# Fitting a minibinder to FabZ

A glutamate surrounded by mostly hydrophobic side chains was the most distinctive residue at this site on FabZ, the 3-hydroxyacyl-[acyl-carrier-protein] dehydratase of bacterial fatty acid synthesis. The binder was a 70-residue design with three helices. All structures and binding effects here were computed, and none was measured.

Target sequence: MSNDKPFDLKAPLDINQIREILPHRYPFLLVDRIDEISETRVVGTKCVTMNEWFFQGHFPQRPVMPGVLMIEAMAQVGAVLALAREGGNSLALLAGVDQAKFRRIVQPGDVLRIEVEETYRRKTIGKTAGKIYANGELACEAIITFALSVQEK

Starting binder: GYKLTKRQRAIIADFINRIKILEELAKKQKLKDGYSMDEQLKQFGIALDDKGKIIVLDKEKYEAFLEAIQ

Here is the predicted structure of the unmutated complex.
């Protein structure tokens, strides 16, 4: 018996639609919009603003978005695709990050384009290749491993 | 103490695990962006003790977080 659900997401997805897919909430929801989604690819947007909590102390002389939060944003964009065919209680757990590269500083006023391609998926384990562009310039890339956890309640 | 649903426990466990992975990545890559697990957890009104159990630092923030997650 198959547990697969039809793929029926069509971009763009606004924040309200994203909140129905992702369990993350303020201040750990880092995706503002999904611009493109298909069976193996998803593209999202994050607007980086001065009001974000992590700029309170980072840094006294220069606001800089932590690079690892770019990785989290990438993982959250990828999770929208990973969960596209799953039941409403499923989670996409972060299982690993490989080959992370940070190529430029991201600061308030930047608009991130987050491109994620699902490159491998077998049962509950999958991998994605992600790239983040800040105003057209490559800022971050990584390979993310995720694990699906089915929560039937 | 708080009585959490199975789903809330799973979401919180995932959240903590992600934060640990991110902090470890920042250290491994020698990033100078100041990310710390403790600061992230404080935004949700919590800390972890030496055994990894949740200490509630701010009930209003933690309760708001619990209400927001499904």
């Amino acid at each position: 018996m198959s547990n697969d659900k039809p793929f029926d997401l069509k971009a763009p997805l606004d924040i309200n639609q994203i909140r129905e897919i992702l369990p993350h909430r303020y201040p750990f929801l880092l995706v503002d919009r999904i611009d493109e989604i298909s069976e193996t690819r998803v593209v999202g947007t994050k607007c980086v603003t001065m009001n974000e909590w992590f700029f309170q102390g980072h840094f006294p002389q220069r606001p800089v978005m932590p690079g690892v939060l770019m990785i989290e944003a990438m993982a959250q964009v990828g999770a929208v695709l990973a969960l596209a065919r799953e039941g409403g209680n499923s989670l996409a757990l972060l299982a690993g990050v490989d080959q992370a590269k940070f190529r430029r500083i991201v600061q308030p006023g930047d608009v991130l384009r987050i491109e994620v391609e699902e490159t491998y998926r077998r049962k509950t384990i999958g991998k994605t290749a992600g790239k983040i562009y800040a105003n057209g310039e490559l800022a971050c890339e990584a390979i993310i491993t995720f694990a699906l956890s089915v929560q039937e309640k | 103490g708080y009585k959490l649903t199975k789903r809330q426990r799973a979401i919180i466990a995932d959240f903590i695990n992600r934060i640990k992975i991110l902090e470890e990545l920042a250290k491994k890559q020698k990033l100078k962006d100041g990310y710390s697990m403790d600061e992230q957890l404080k935004q949700f009104g919590i800390a972890l003790d030496d055994k990894g159990k949740i200490i509630v630092l701010d009930k209003e923030k933690y309760e708001a977080f619990l209400e927001a997650i499904q």

That glutamate, FabZ E72, formed a salt bridge with R18 on the binder's first helix. The following loop ran past target H58 and P66, the second helix lay against target P27, F28 and W53, and the third reached target R25. Below, residues belong to the binder unless marked as FabZ's or the target's. Each variant was made from the current lead, meaning the best design up to that point.

## F15→V/Q40→M

In the starting design, F15 on helix 1 and Q40 on helix 2 both rested against FabZ F28, and Q40 also met target W53. According to the structural model, F15→V/Q40→M increased binding, and this variant became the current lead.

The smaller V15 still reached target F28, while M40 only grazed target W53 and L69. I21 picked up FabZ A95, Y35 moved from target P66 and V68 toward W53 and F54, and G34 lost its backbone hydrogen bond to target H58. Less bulk at position 15 may have let the helices settle better, but neither change was tested alone.

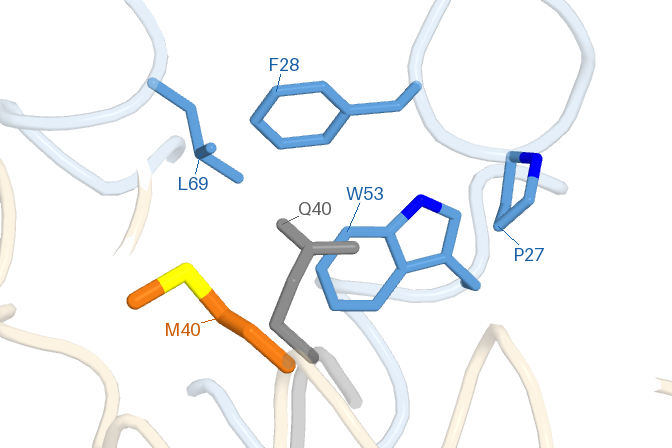
Q40→M, with the old side chain in gray, the new one in orange, and target P27, F28, W53 and L69 in blue. Dashes in these pictures mark polar contacts in a single prediction; the discussion ignores those that don't recur across predictions.

## I11→F/M40→I

I11 on helix 1 contacted FabZ P23, and M40 lay at the edge of target W53 and L69. In the I11→F/M40→I variant, predicted recognition of the target was far poorer, so both changes were dropped.

F11 added target H24 and I40 reached target F28, but V15 and I19 both lost hold of that phenylalanine. The larger ring or the branched isoleucine may have displaced helix 1 from it.

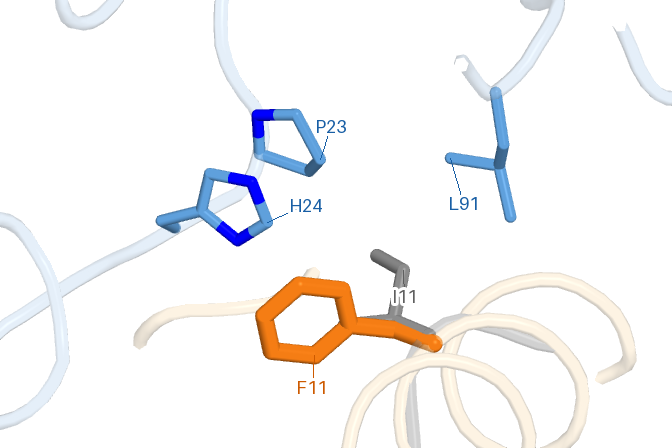
I11→F beside target P23, H24 and L91.

## K6→A/D33→N

K6 on helix 1 just brushed FabZ E152. The loop residue D33 lay against target H58 and P66, with hydrogen bonds from its own backbone to that histidine and to the backbone of target G67. The K6→A/D33→N form was predicted to perform on a par with the current lead, which stayed in place.

A6 had no stable partner, and N33 kept only the packing against target H58. Apparently neither the lysine nor the aspartate's hydrogen bonds were essential.

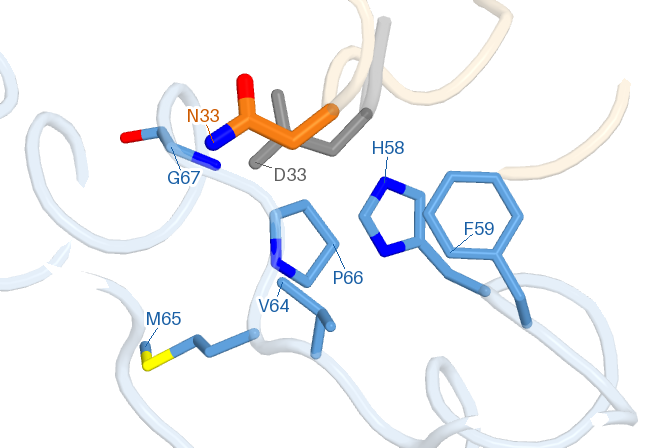
D33→N near target H58, F59, P66 and G67.

## A68→F

A68 on helix 3 sat against FabZ R25 and hydrogen-bonded to it through the binder backbone. In the model, A68→F decreased binding, and alanine was retained.

F68 preserved those interactions and added target Y26. Elsewhere Y35 gained target P66, while Q43 lost target P27. Accommodating the ring may have shifted helix 2, though the contacts gave no clear explanation.

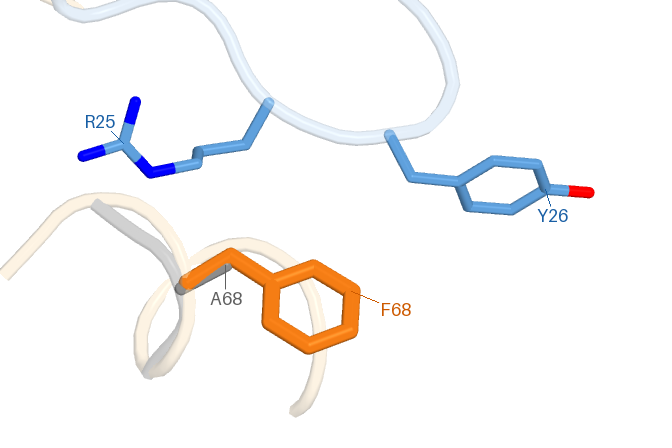
A68→F next to target R25 and Y26.

## V15→E/L31→E

V15 on helix 1 touched FabZ F28, and L31 in the loop touched FabZ F102. With V15→E/L31→E, computed recognition was much poorer, and the variant was discarded.

The binder could no longer be placed reliably. Both changes put a carboxylate where a hydrocarbon had covered an aromatic ring, so the cost of stripping water from a charge was a likely cause. Either position could have been responsible.

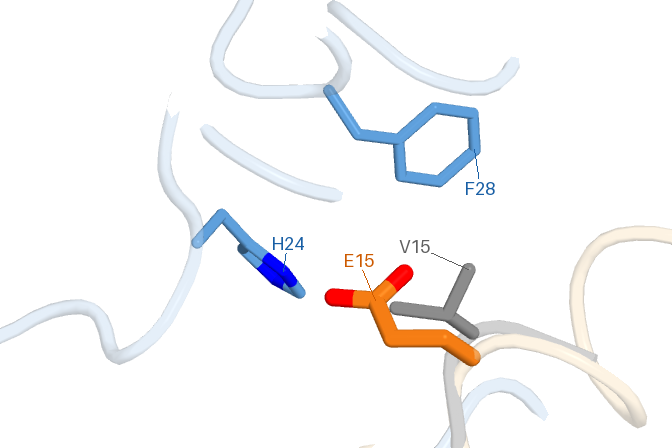
V15→E laid onto the earlier design's pose, with target H24 and F28.

## R18→Y/L22→Y

Besides its salt bridge to FabZ E72, R18 lay along target H24, F28 and L94 and hydrogen-bonded to the backbone of target A92. One helical turn later, L22 nestled against target V68 and I71. The R18→Y/L22→Y form performed far worse than the current lead in the prediction and was not kept.

No trustworthy binding geometry emerged. Tyrosine could not supply arginine's charge, and its rigid ring may have fitted poorly in the leucine's space. The two effects could not be separated.

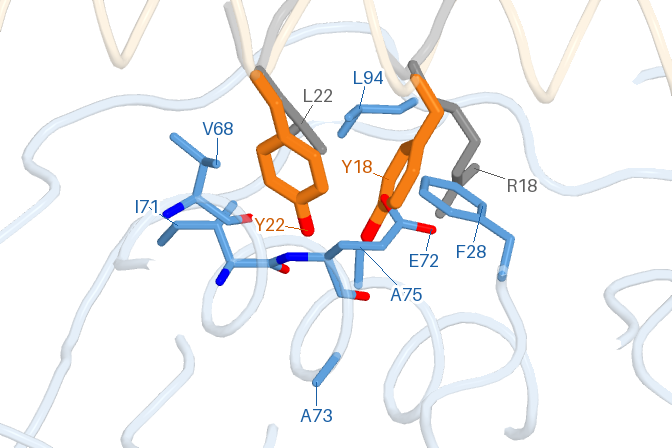
R18→Y/L22→Y superimposed on the earlier design's pose, among target F28, V68, I71, E72 and L94.

## L22→V

This change shortened only L22, the helix 1 partner of FabZ V68 and I71. According to the model, L22→V sharply decreased binding, so leucine stayed.

Even this conservative swap left the binder's position uncertain. Hydrophobicity alone was evidently insufficient: valine probably lacked the reach, and its β-branched shape is also less comfortable in a helix.

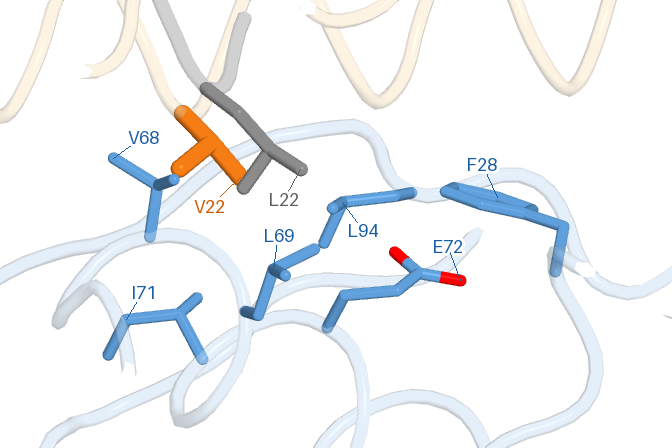
L22→V facing target V68, L69, I71 and E72.

## I11→V/Q29→N

I11 leaned on FabZ P23, while Q29, at the far end of helix 1, hydrogen-bonded to the backbone of target A100. In the I11→V/Q29→N variant, predicted recognition was intact but no better, and the current lead was unchanged.

V11 still met target P23. The shorter N29 lost the hydrogen bond and only skimmed target A100 and F102, and L25 also let go of that alanine. These contacts seemed to contribute little.

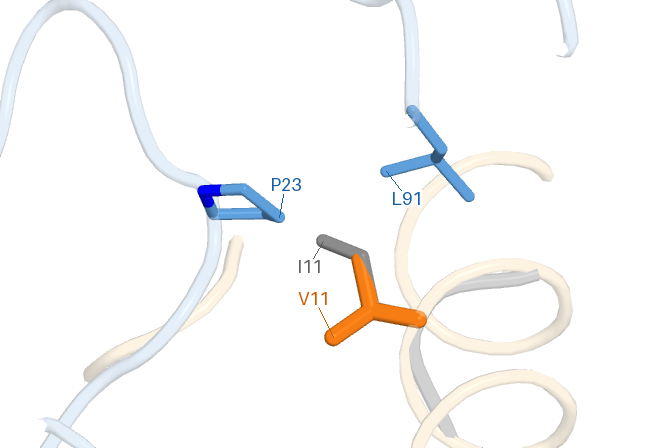
I11→V with target P23 and L91.

## D14→L/L22→G

Along helix 1, D14 contacted FabZ L93, and L22 contacted FabZ V68 and I71. The D14→L/L22→G form was computed to fare far worse than the current lead and was set aside.

There was no dependable complex to inspect. Glycine removed the side chain at position 22 and probably loosened the helix, which could have masked any effect of L14.

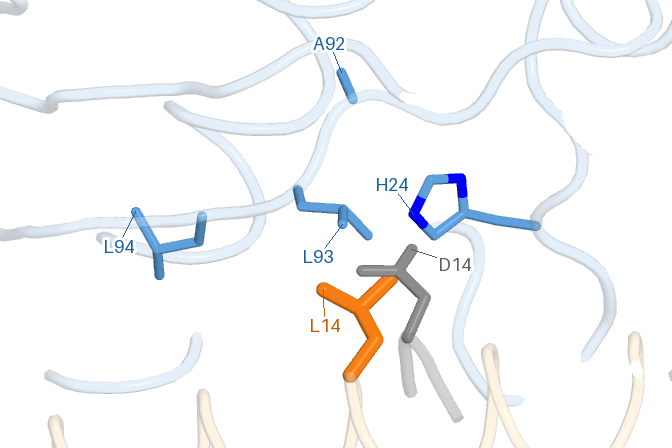
D14→L near target H24, A92, L93 and L94.

## I21→E/D33→L

I21 on helix 1 covered FabZ L94 and A95, and D33 linked the loop to target H58, P66 and G67. Modelled binding fell steeply with I21→E/D33→L, and neither change was carried forward.

The model found no convincing placement. A charge against the hydrophobic target strand was a plausible cause, as was leucine in a polar loop position.

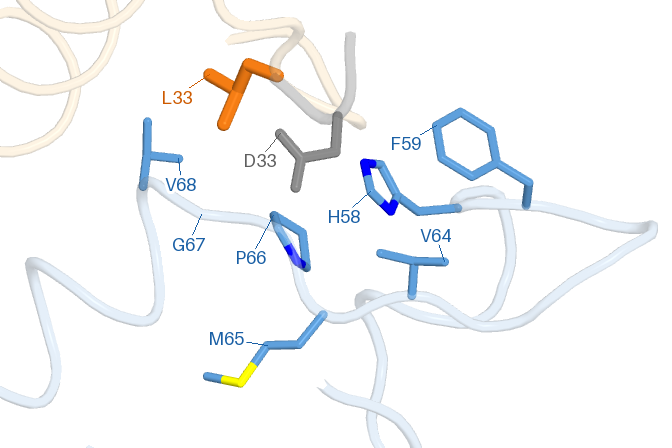
D33→L overlaid on the earlier design's pose, with target H58, F59, P66 and G67.

## K6→Y/L22→Q

K6 made only glancing contact with FabZ E152, whereas L22 sat against target V68 and I71. In the K6→Y/L22→Q variant, recognition was predicted to be far poorer, so the current lead stood.

The bound arrangement was again unresolved. Position 6 had tolerated alanine, so suspicion fell mainly on glutamine's polar amide in a hydrophobic spot, although Y6 could not be cleared.

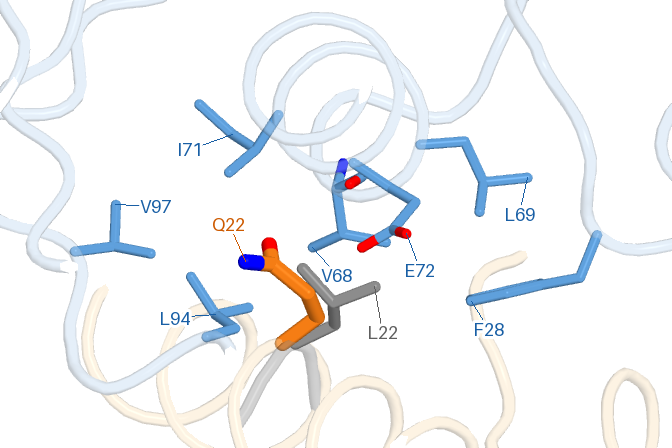
L22→Q laid onto the earlier design's pose, among target V68, I71, E72 and L94.

## D33→K/Q43→W

D33 engaged FabZ H58, P66 and G67, and Q43 on helix 2 rested on target P27 and W53. The D33→K/Q43→W form performed worse than the current lead in the model and was dropped.

K33 only brushed target H58 and F59. W43 kept target W53 but exchanged target P27 for L69, and Y35 gained target P66. Position 43 had also lost that P27 contact with A68→F, hinting that it mattered, but the charge reversal at 33 was another candidate.

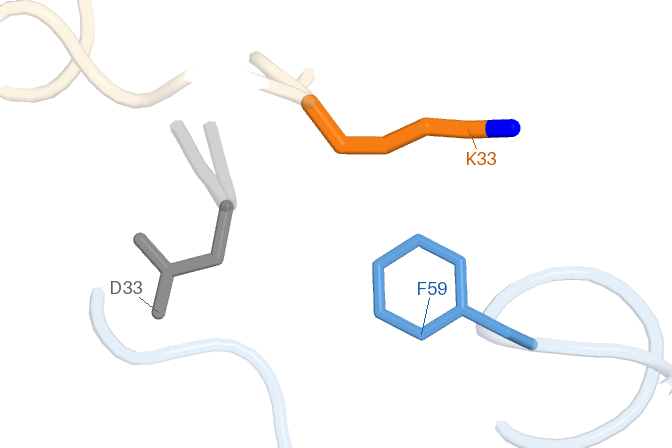
D33→K near target F59, with the old binder laid onto the new pose.

## K32→G

The loop residue K32 scarcely reached FabZ F59. According to the model, K32→G left binding essentially unaffected, and it was not adopted.

G32 was equally peripheral, while neighbouring D33 lost target P66 and its hydrogen bond to target G67. As in the D33→N variant, those interactions appeared dispensable.

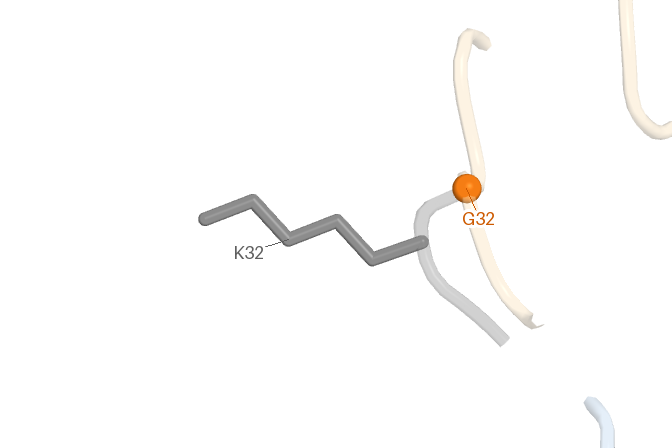
K32→G, with no target residue close enough to be drawn.

## A26→Q/Y35→F

A26 on helix 1 lightly touched FabZ V68, and Y35 in the loop lay against target W53, F54 and H58. In the A26→Q/Y35→F variant, predicted recognition was better, making it the current lead.

Q26 remained marginal, but F35 settled onto target P66, V68 and L69. M40 now packed against target P27, F28 and W53, while I21 lost target A95. Removing the hydroxyl plausibly suited the ring to this nonpolar patch, though a contribution from Q26 could not be excluded.

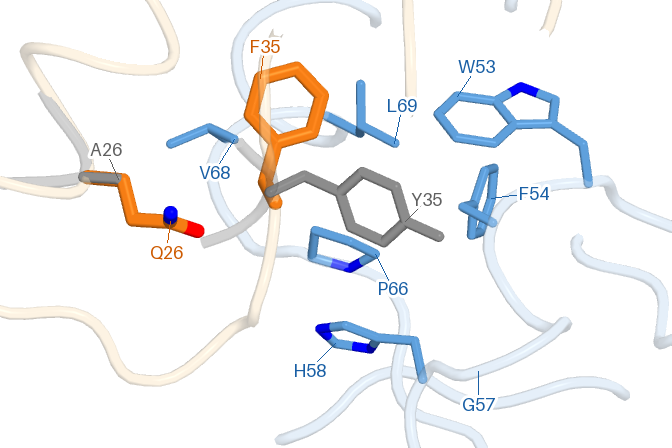
A26→Q/Y35→F with target W53, F54, H58, P66, V68 and L69.

## L22→V alongside Q26 and F35

In the current lead, L22 touched FabZ E72 as well as V68 and I71. The L22→V form was predicted to perform far worse, and leucine was again retained.

This time the contacts could be read: V22 reached only target V68. R18 packed more closely against target E72 without making up the difference. This supported the idea that valine was too short to fill the site.

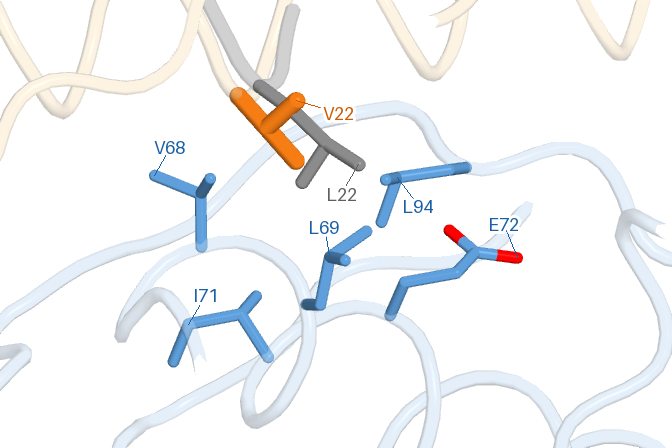
L22→V among target V68, L69, I71, E72 and L94.

## Q29→Y

Q29 tied the end of helix 1 to the backbone of FabZ A100 through a hydrogen bond. In the structural model, Q29→Y increased binding, and the variant became the current lead.

Y29 kept that hydrogen bond and also packed against target A100 and F102. The added surface, which asparagine had not provided, probably outweighed L22's loss of target I71 and L25's loss of target V68 and I71.

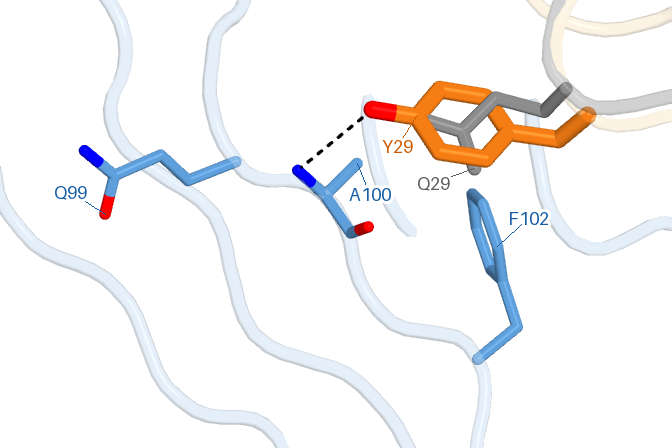
Q29→Y beside target Q99, A100 and F102.

## D38→A

D38 on helix 2 had no persistent contact with FabZ. In the D38→A variant, computed recognition was about the same, and the current lead was kept.

A38 found no partner either, consistent with a position outside the interface.

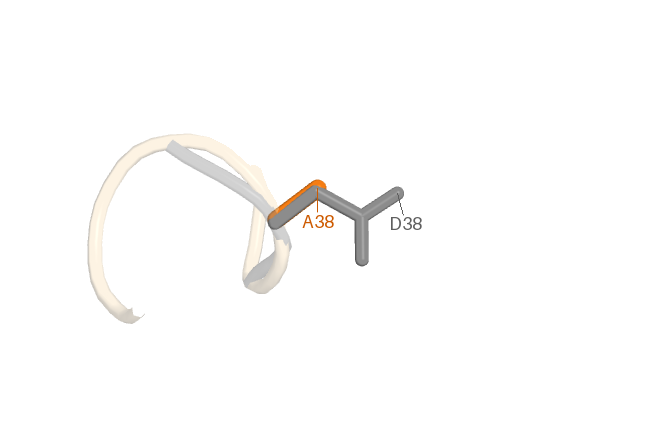
D38→A, with no target residue near enough to show.

## What FabZ wanted from a binder

The best design carried F15→V/A26→Q/Q29→Y/Y35→F/Q40→M. It was predicted to bind far better than the starting design, with a confidently modelled interface.

Final binder: GYKLTKRQRAIIADVINRIKILEELQKKYKLKDGFSMDEMLKQFGIALDDKGKIIVLDKEKYEAFLEAIQ

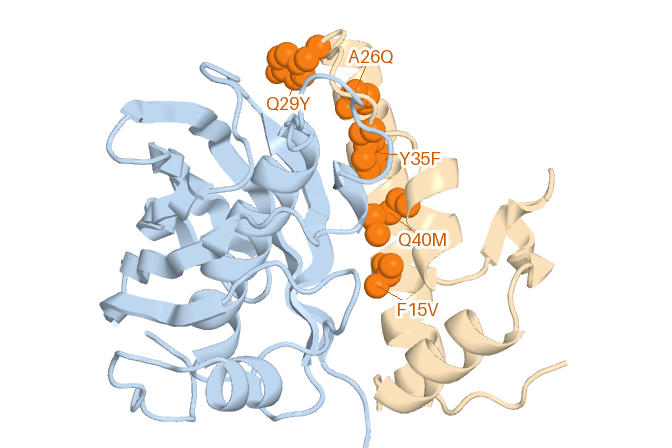
The whole final complex, with FabZ in pale blue, the binder in pale orange, and side chains that differ from the start as orange spheres.

The predictions most clearly favored leucine at position 22, against target V68 and E72. Every variant that replaced it fared far worse, including valine alone. The favored helix 1 also had R18 paired with target E72, and hydrophobic V15 and I21 over target F28 and L94, although these positions were only changed in pairs. At position 29, tyrosine was preferred, combining a hydrogen bond to the target backbone with packing against target F102.

Beyond that helix, the predictions favored designs with nonpolar coverage: L31 on target F102, F35 on target P66, V68 and L69, and M40 with Q43 and F44 over target P27, F28 and W53. Alanine suited position 68 better than phenylalanine, while positions 6, 32 and 38 tolerated smaller residues.

They argued against shorter, polar or aromatic replacements at 22. On the weaker evidence of paired changes, they also disfavored glutamate on the hydrophobic contact face, extra bulk at 11 or 43, and leucine or lysine at 33.